Mutation by mutation: a nanobody against a RusA family endodeoxyribonuclease

The target is a RusA family crossover junction endodeoxyribonuclease from the Bacillus cereus group, and the binder is a nanobody; residues are numbered sequentially along each chain.

Target sequence: MVRHFVVPGRAQAKQRPRLYRGVAYTPQATKDYEAKMRNEYVEAYENEDPLQGDLTVTVRVYFNKKNHGDLDNYVKTLDGLNKVAWVDDKQIKEIHAFLVIDKTVEERMEITISPLQ

Starting nanobody: QVQLVETGGGLVQAGGSLRLSCAASGRGVSRLPIAWFRQAPGTEREFVALIYDFGVTEYADSVKGRFVISRDNDKNMAYLQMNSLKSEDTAIYYCGALDPSNRKGPRSRGAKYYWGQGTQVTVSS

Structure prediction before any mutation:
Amino acid sequence: MVRHFVVPGRAQAKQRPRLYRGVAYTPQATKDYEAKMRNEYVEAYENEDPLQGDLTVTVRVYFNKKNHGDLDNYVKTLDGLNKVAWVDDKQIKEIHAFLVIDKTVEERMEITISPLQ
Amino acid sequence: QVQLVETGGGLVQAGGSLRLSCAASGRGVSRLPIAWFRQAPGTEREFVALIYDFGVTEYADSVKGRFVISRDNDKNMAYLQMNSLKSEDTAIYYCGALDPSNRKGPRSRGAKYYWGQGTQVTVSS
């Protein structure tokens, strides 16, 4: 079973957990983007069970300017799909990730989830 | 602007084969998923097959093992090889490129595509 969805708008790179009075927390921008990603996934696949078995994830991140962050930090936002699109992050055995920089594109993240081949 | 043009439709006897072609044009179209949907008179447009630019495919259960979708990203072409045709396959076949603004699953009837005009396939007994 293949699933494909889009998170519209400029992607937010996953920020490292920060310390506040000795307690680790996730910055709000990271939480907000992961929630947006979950919402877009659910809009596309309402009432679908989390995917079972080993998975490949293909990610394309579109920017219309060269001021983007590092690709690996955009990929880490997939953590927001744990227990939503799949049962456990360990199911992800293969990730293919791409930056597309083109001044004519709508900024977005495209995500395709497929069985591992 | 994305445009798609289907060719290859026609009349064919049951059990026969037909190959549809889809010529796509427009900036970025080589990265978009390409699908075939079909619509018979008095019915809703239904999903047939889908191919992503990286080669992963999906098929409707009704056509699995009989139809093969393929694409040539260098030429911006997609193809639907239809084998073992049945009268139930009679429909207008539409080629589509998935609109990046689409918010539904790509196989969903409500999914947003740039559509071609369609090509008629008629399977006679």

The structures here are computed models, and every change in binding is likewise a prediction, not a measurement.

1. As a result of P100I, predicted affinity toward the target is lost, and by a wide margin. The mutation sits in CDR3, where the starting nanobody's P100 rests against the target's R108. With isoleucine there, the model no longer places residue 100 with any confidence. Both side chains are nonpolar, so a change in polarity cannot be the reason. Proline's stiffness may matter, though the contacts alone do not settle it. The starting design remains the current lead, with P100 in place.

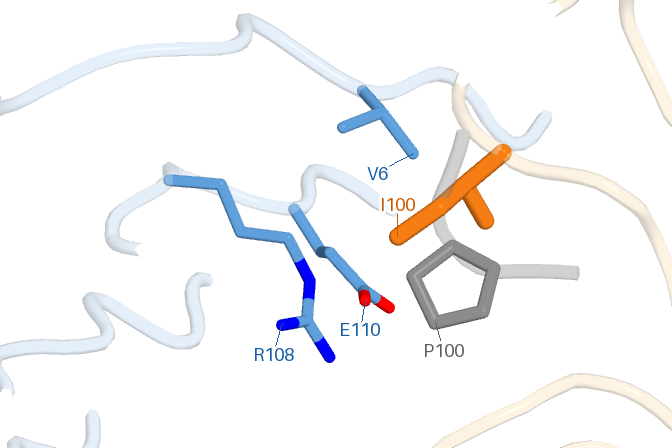
Close-up of P100I with the target's V6, R108 and E110; the old side chain is gray, the new one orange and the target's residues blue. The close-ups each come from a single predicted structure, whose polar contacts are dashed; the text goes by what most predictions agree on, which may be fewer bonds.

2. E58L is a loss for binding in the predictions, and a large one. Position 58 is in CDR2, and in the current lead E58 lies against V2, near the start of the target chain. Leucine might look like a natural partner for a valine, yet the model cannot settle on a position for it. The likeliest reason is the missing negative charge, which suggests that E58 offers more than a surface for V2 to rest on. The variant is dropped and E58 stays.

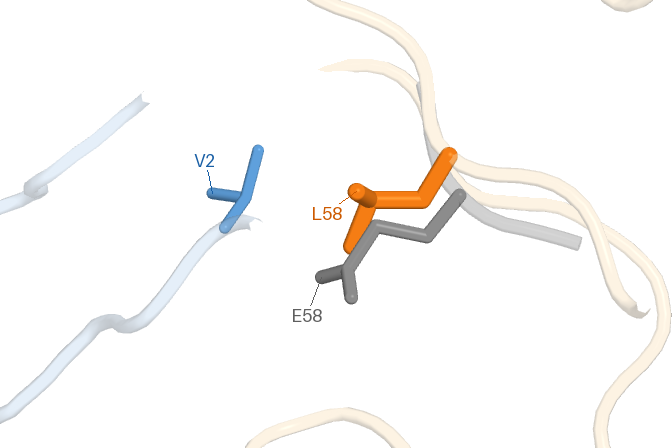
Close-up of E58L with the target's V2.

3. Here's what P33R does to this binder: it lowers predicted affinity sharply against the current lead. P33 belongs to CDR1 and makes only slight contact with the target's H4. Arginine is much larger and carries a positive charge, and the model finds no dependable placement for it. A probable explanation is that this spot, close to the target but lightly used, has no good place for a long, charged side chain. The current lead keeps its proline.

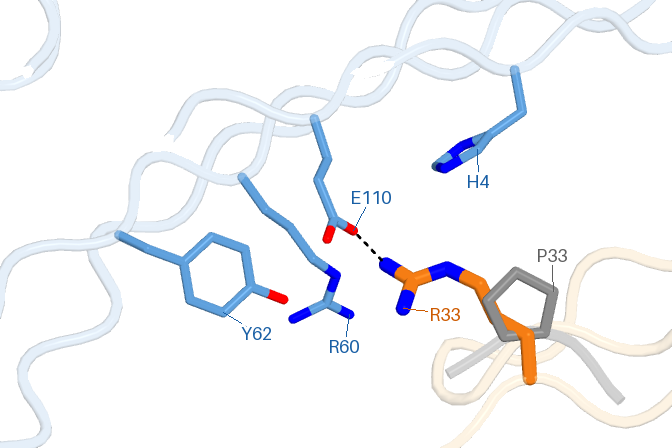
Close-up of P33R with the target's H4, R60, Y62 and E110.

4. Due to E58D, the interaction is predicted to be reinforced, a plain improvement over the current lead. This is the same CDR2 position as in the E58L variant, but here the negative charge is kept and the side chain becomes one carbon shorter. D58 still lies against the target's V2, just as E58 did, so the listed contacts do not show where the gain comes from. The shorter acid may simply fit better beside V2. The variant becomes the new current lead, and D58 is carried forward.

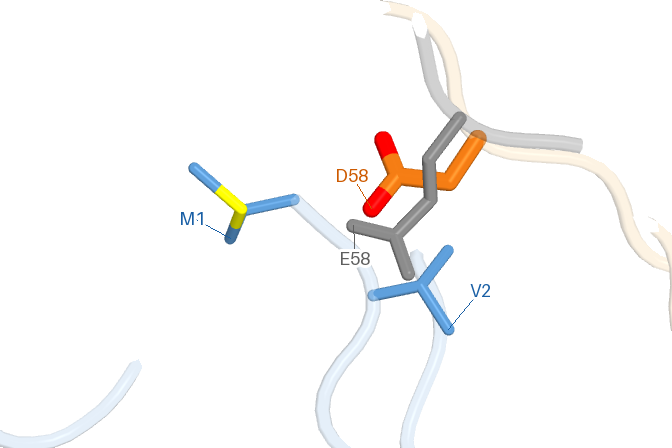
Close-up of E58D with the target's M1 and V2.

5. As a result of F54I + D58T, predicted affinity toward the target is lost, again by a wide margin. Both mutations are in CDR2. In the current lead, F54 is set against the target's T58 and T112, while D58 lies against V2. Neither replacement is placed confidently in the model. Isoleucine gives up the aromatic ring and threonine gives up the negative charge, and either loss could be harmful. Because the two were changed together, the damage cannot be divided between them. F54 and D58 both stay.

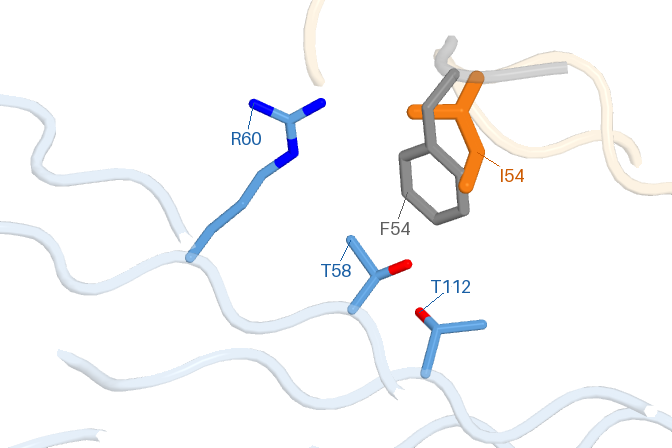
Close-up of F54I, from the F54I + D58T variant, with the target's T58, R60 and T112.

6. R109Y is predicted to be binding-neutral. R109 is in CDR3 but has no lasting contact with the target in the current lead, and neither does the tyrosine that replaces it. Swapping a charged side chain for an aromatic one therefore probably matters little here, because the position is not part of the working interface. The model does show the binder's V56 newly touching the target's S114, but this brings no clear predicted benefit. The current lead is unchanged and retains R109.

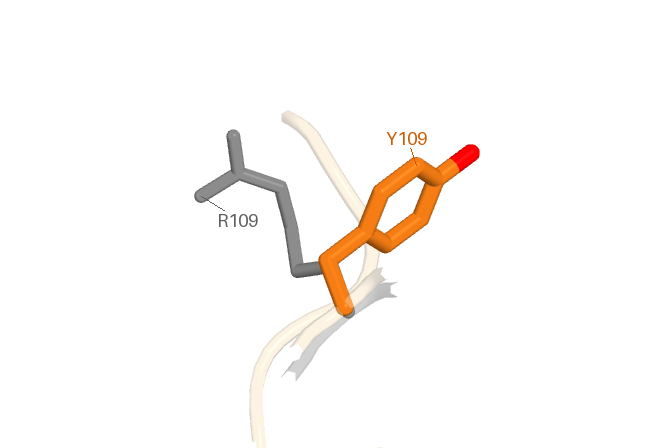
Close-up of R109Y, where no target residue is close enough to be drawn.

7. Here's what F54N does to this binder: it lowers predicted affinity by a large amount. In the current lead, this CDR2 phenylalanine covers the target's T58 and T112. Asparagine is small and polar; in the model it forms a hydrogen bond to T58, and the contact with T112 disappears. The new bond evidently does not make up for what is lost, presumably the broad nonpolar surface of the aromatic ring. This variant changes position 54 alone, so the predicted loss belongs to that position. F54 remains.

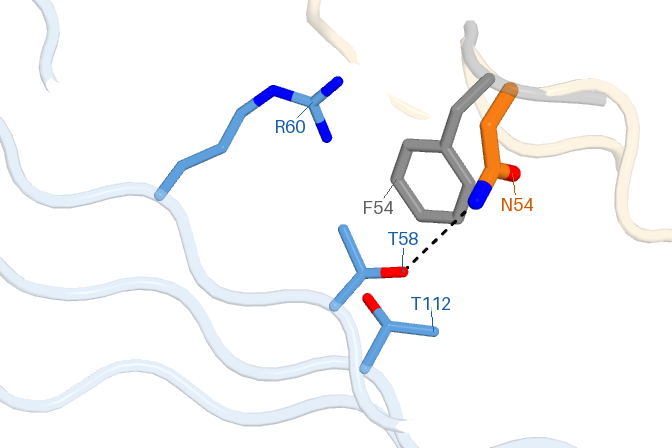
Close-up of F54N with the target's T58, R60 and T112.

8. Due to K104R, the interaction is predicted to be undisturbed, neither better nor worse than the current lead. K104 is in CDR3 and makes only a light contact with the target's A44. Arginine does the same. Both side chains are long and positively charged, so the likely reason for the flat result is that little of the chemistry has changed. The current lead goes on with K104.

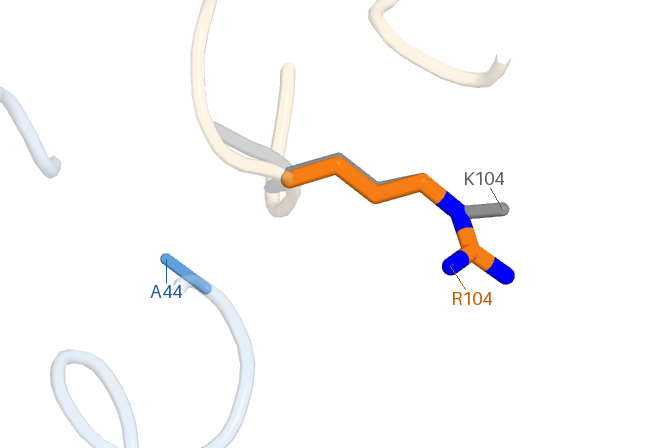
Close-up of K104R with the target's A44.

9. As a result of Y52F, predicted affinity toward the target is gained, a plain step up from the current lead. Y52 lies in CDR2 against the target's V2, H4 and T112, and F52 touches the same three residues. The mutation removes only the hydroxyl group and leaves the aromatic ring. No hydrogen bond is recorded for that hydroxyl, so a reasonable inference is that a fully nonpolar ring is better suited to this contact. The variant becomes the current lead, now carrying F52 and D58.

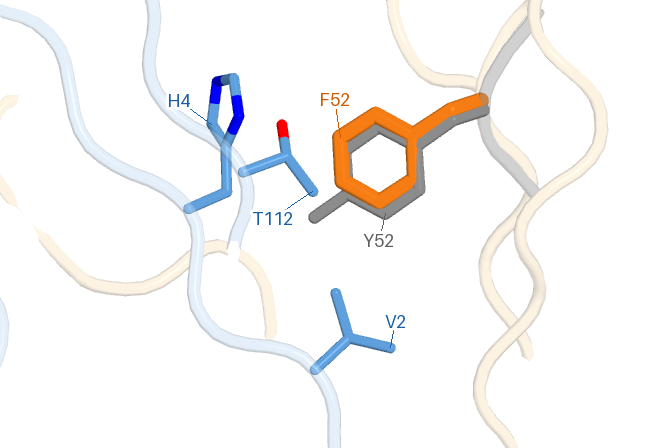
Close-up of Y52F with the target's V2, H4 and T112.

10. V56L is predicted to be binding-neutral. V56, in CDR2, contacts the target's V2 and S114 in the current lead, and leucine keeps both contacts. The two side chains are nonpolar and differ modestly in size, which probably explains why the exchange is tolerated. Elsewhere in the model, the binder's K104 forms a salt bridge with the target's E43, yet the variant as a whole does not pull ahead. V56 is kept in the current lead.

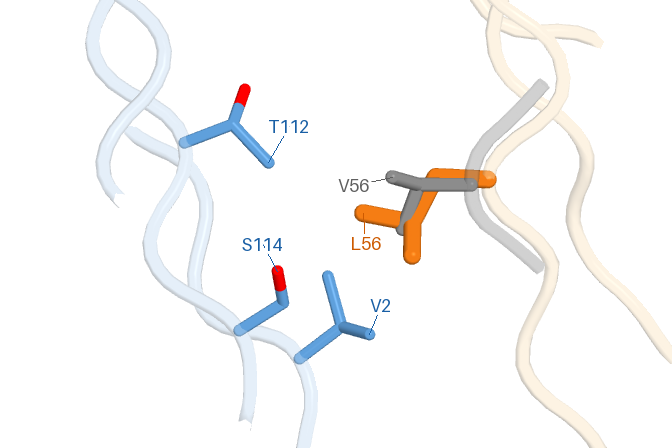
Close-up of V56L with the target's V2, T112 and S114.

11. Here's what N102S + R107E does to this binder: it raises predicted affinity, a plain gain over the current lead. Both mutations are in CDR3. N102 grazes the target's V6, and S102 gives up even that; R107 sits lightly by M1, while E107 sits lightly by V2. The more visible change is at the binder's K104, whose side chain now forms a salt bridge with the target's E43 and a hydrogen bond to that residue's backbone. These contacts may help, but the V56L variant gained the same salt bridge without a clear benefit, so they are not a full explanation. Nor can the gain be assigned to either mutation alone. Both are carried forward in the new current lead.

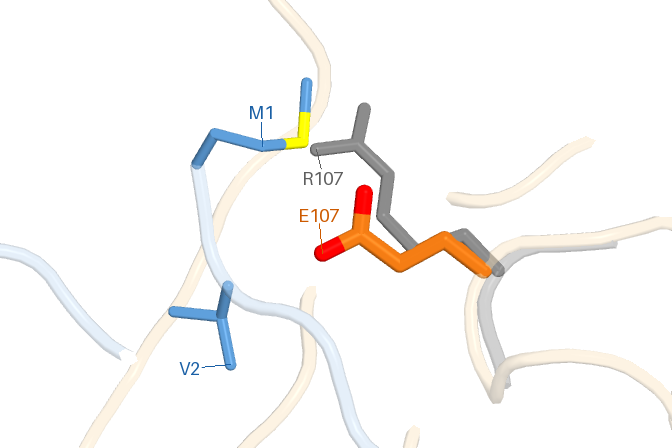
Close-up of R107E, from the N102S + R107E variant, with the target's M1 and V2.

12. Due to R27L, the interaction is predicted to be undisturbed. R27 is in CDR1. In the starting design it also formed a salt bridge with the target's D102 and a hydrogen bond to T104, but in the current lead only its contact against T104 remains. Leucine preserves that contact. The arginine's charge is apparently doing little in this version of the complex, which would explain why losing it costs nothing clear. The current lead keeps R27.

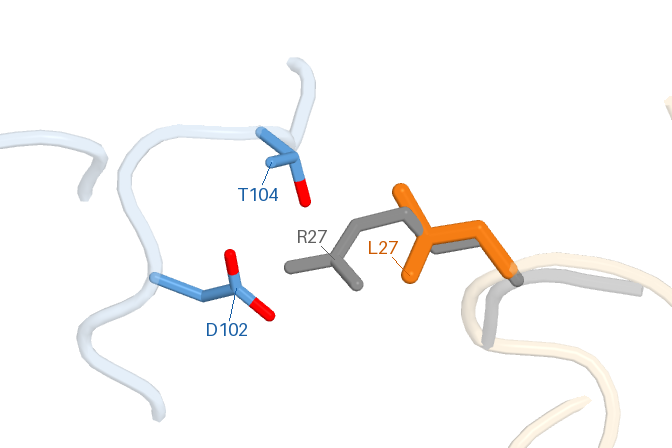
Close-up of R27L with the target's D102 and T104.

13. As a result of T57L, predicted affinity toward the target is neither gained nor lost. T57 is a CDR2 residue at the margin of the interface, with a faint contact to the target's V2, and L57 has much the same. Leucine is larger and more nonpolar, but it seems to find no additional target surface to use. The variant is not adopted, and T57 stays in the current lead.

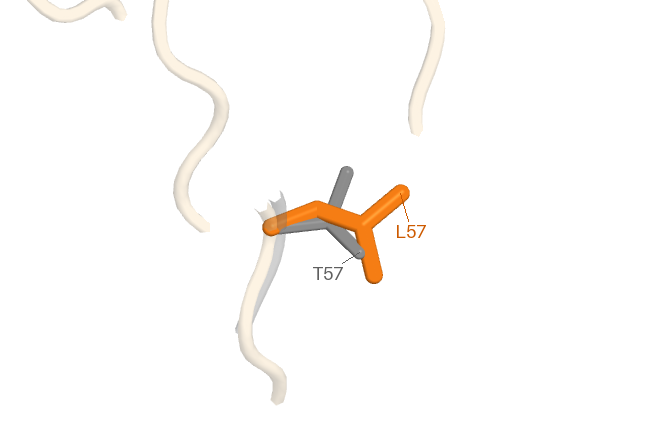
Close-up of T57L, where no target residue is close enough to be drawn.

14. F52K is a loss for binding in the predictions, and a large one. In the current lead, F52 lies against the target's V2, H4 and T112 from CDR2. Lysine replaces its flat, nonpolar ring with a flexible, positively charged chain, and the model cannot place it reliably. The charge and the missing ring are both plausible causes, since this position previously improved when it became less polar. The current lead retains F52.

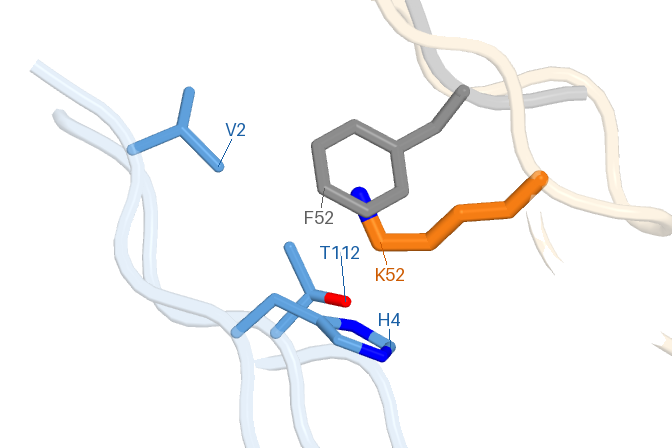
Close-up of F52K with the target's V2, H4 and T112.

15. Here's what F52Y + D58E does to this binder: it lowers predicted affinity by a wide margin. Both CDR2 mutations restore side chains from the starting design. Y52 still touches the target's V2, H4 and T112, and E58 still lies against V2 and hydrogen-bonds to its backbone, just as D58 does. The listed contacts therefore do not explain the loss. Its direction does agree with the separate gains from Y52F and E58D, although this variant cannot show how much each reversal costs. F52 and D58 stay.

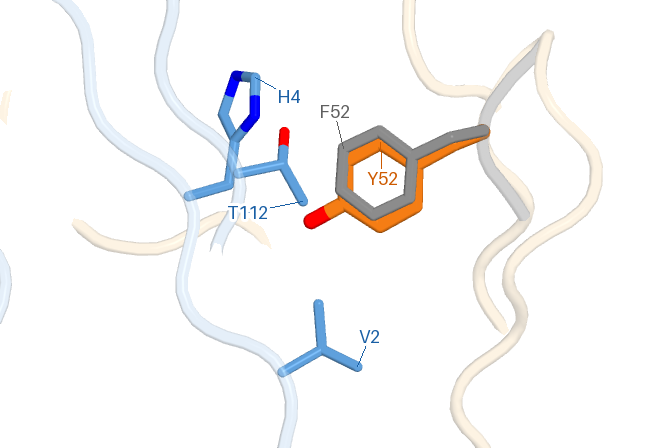
Close-up of F52Y, from the F52Y + D58E variant, with the target's V2, H4 and T112.

The best design overall is therefore the lead that emerged from N102S + R107E. It combines E58D, Y52F, N102S and R107E, and it is predicted to bind far better than the starting nanobody, with a confidently modelled interface.

Final nanobody: QVQLVETGGGLVQAGGSLRLSCAASGRGVSRLPIAWFRQAPGTEREFVALIFDFGVTDYADSVKGRFVISRDNDKNMAYLQMNSLKSEDTAIYYCGALDPSSRKGPESRGAKYYWGQGTQVTVSS

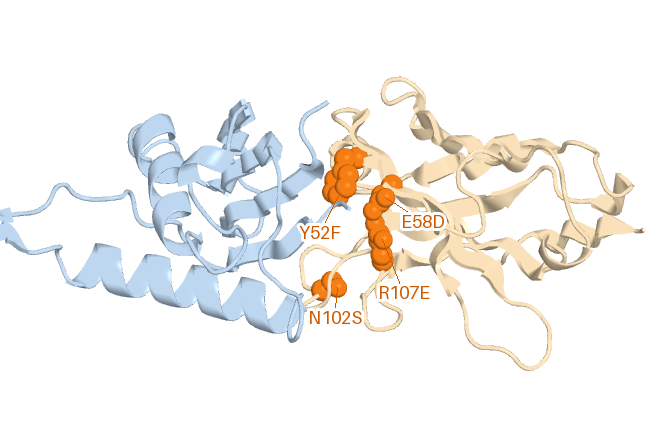
The whole final complex, with the target pale blue, the binder pale orange and the side chains that differ from the start shown as orange spheres.

What this target wants, as far as the predictions go, is a binder with a well-formed CDR2. Position 52 favors a nonpolar aromatic ring against the target's V2, H4 and T112: phenylalanine is favored over tyrosine, and lysine should be avoided. Position 54 also favors phenylalanine, over T58 and T112. Asparagine is a poor substitute, and isoleucine is doubtful because it was tried only alongside D58T. Position 58 favors a short acidic side chain beside V2. Aspartate is preferred to glutamate, and leucine is strongly disfavored.

In the other loops, the predictions favor keeping P100 against R108 and avoiding arginine at position 33. A positive charge at position 104 can reach E43, though how much that contributes is uncertain, as is the split of credit between N102S and R107E. Positions 27, 56, 57 and 109 tolerated the single changes tried, so they look like weaker places to seek large gains. The final model also shows R31 against Y62 and V100, D53 in a salt bridge with R60, R103 in a salt bridge with E40, and P106 against H4. None of these four was varied, so their importance is inferred from the model alone.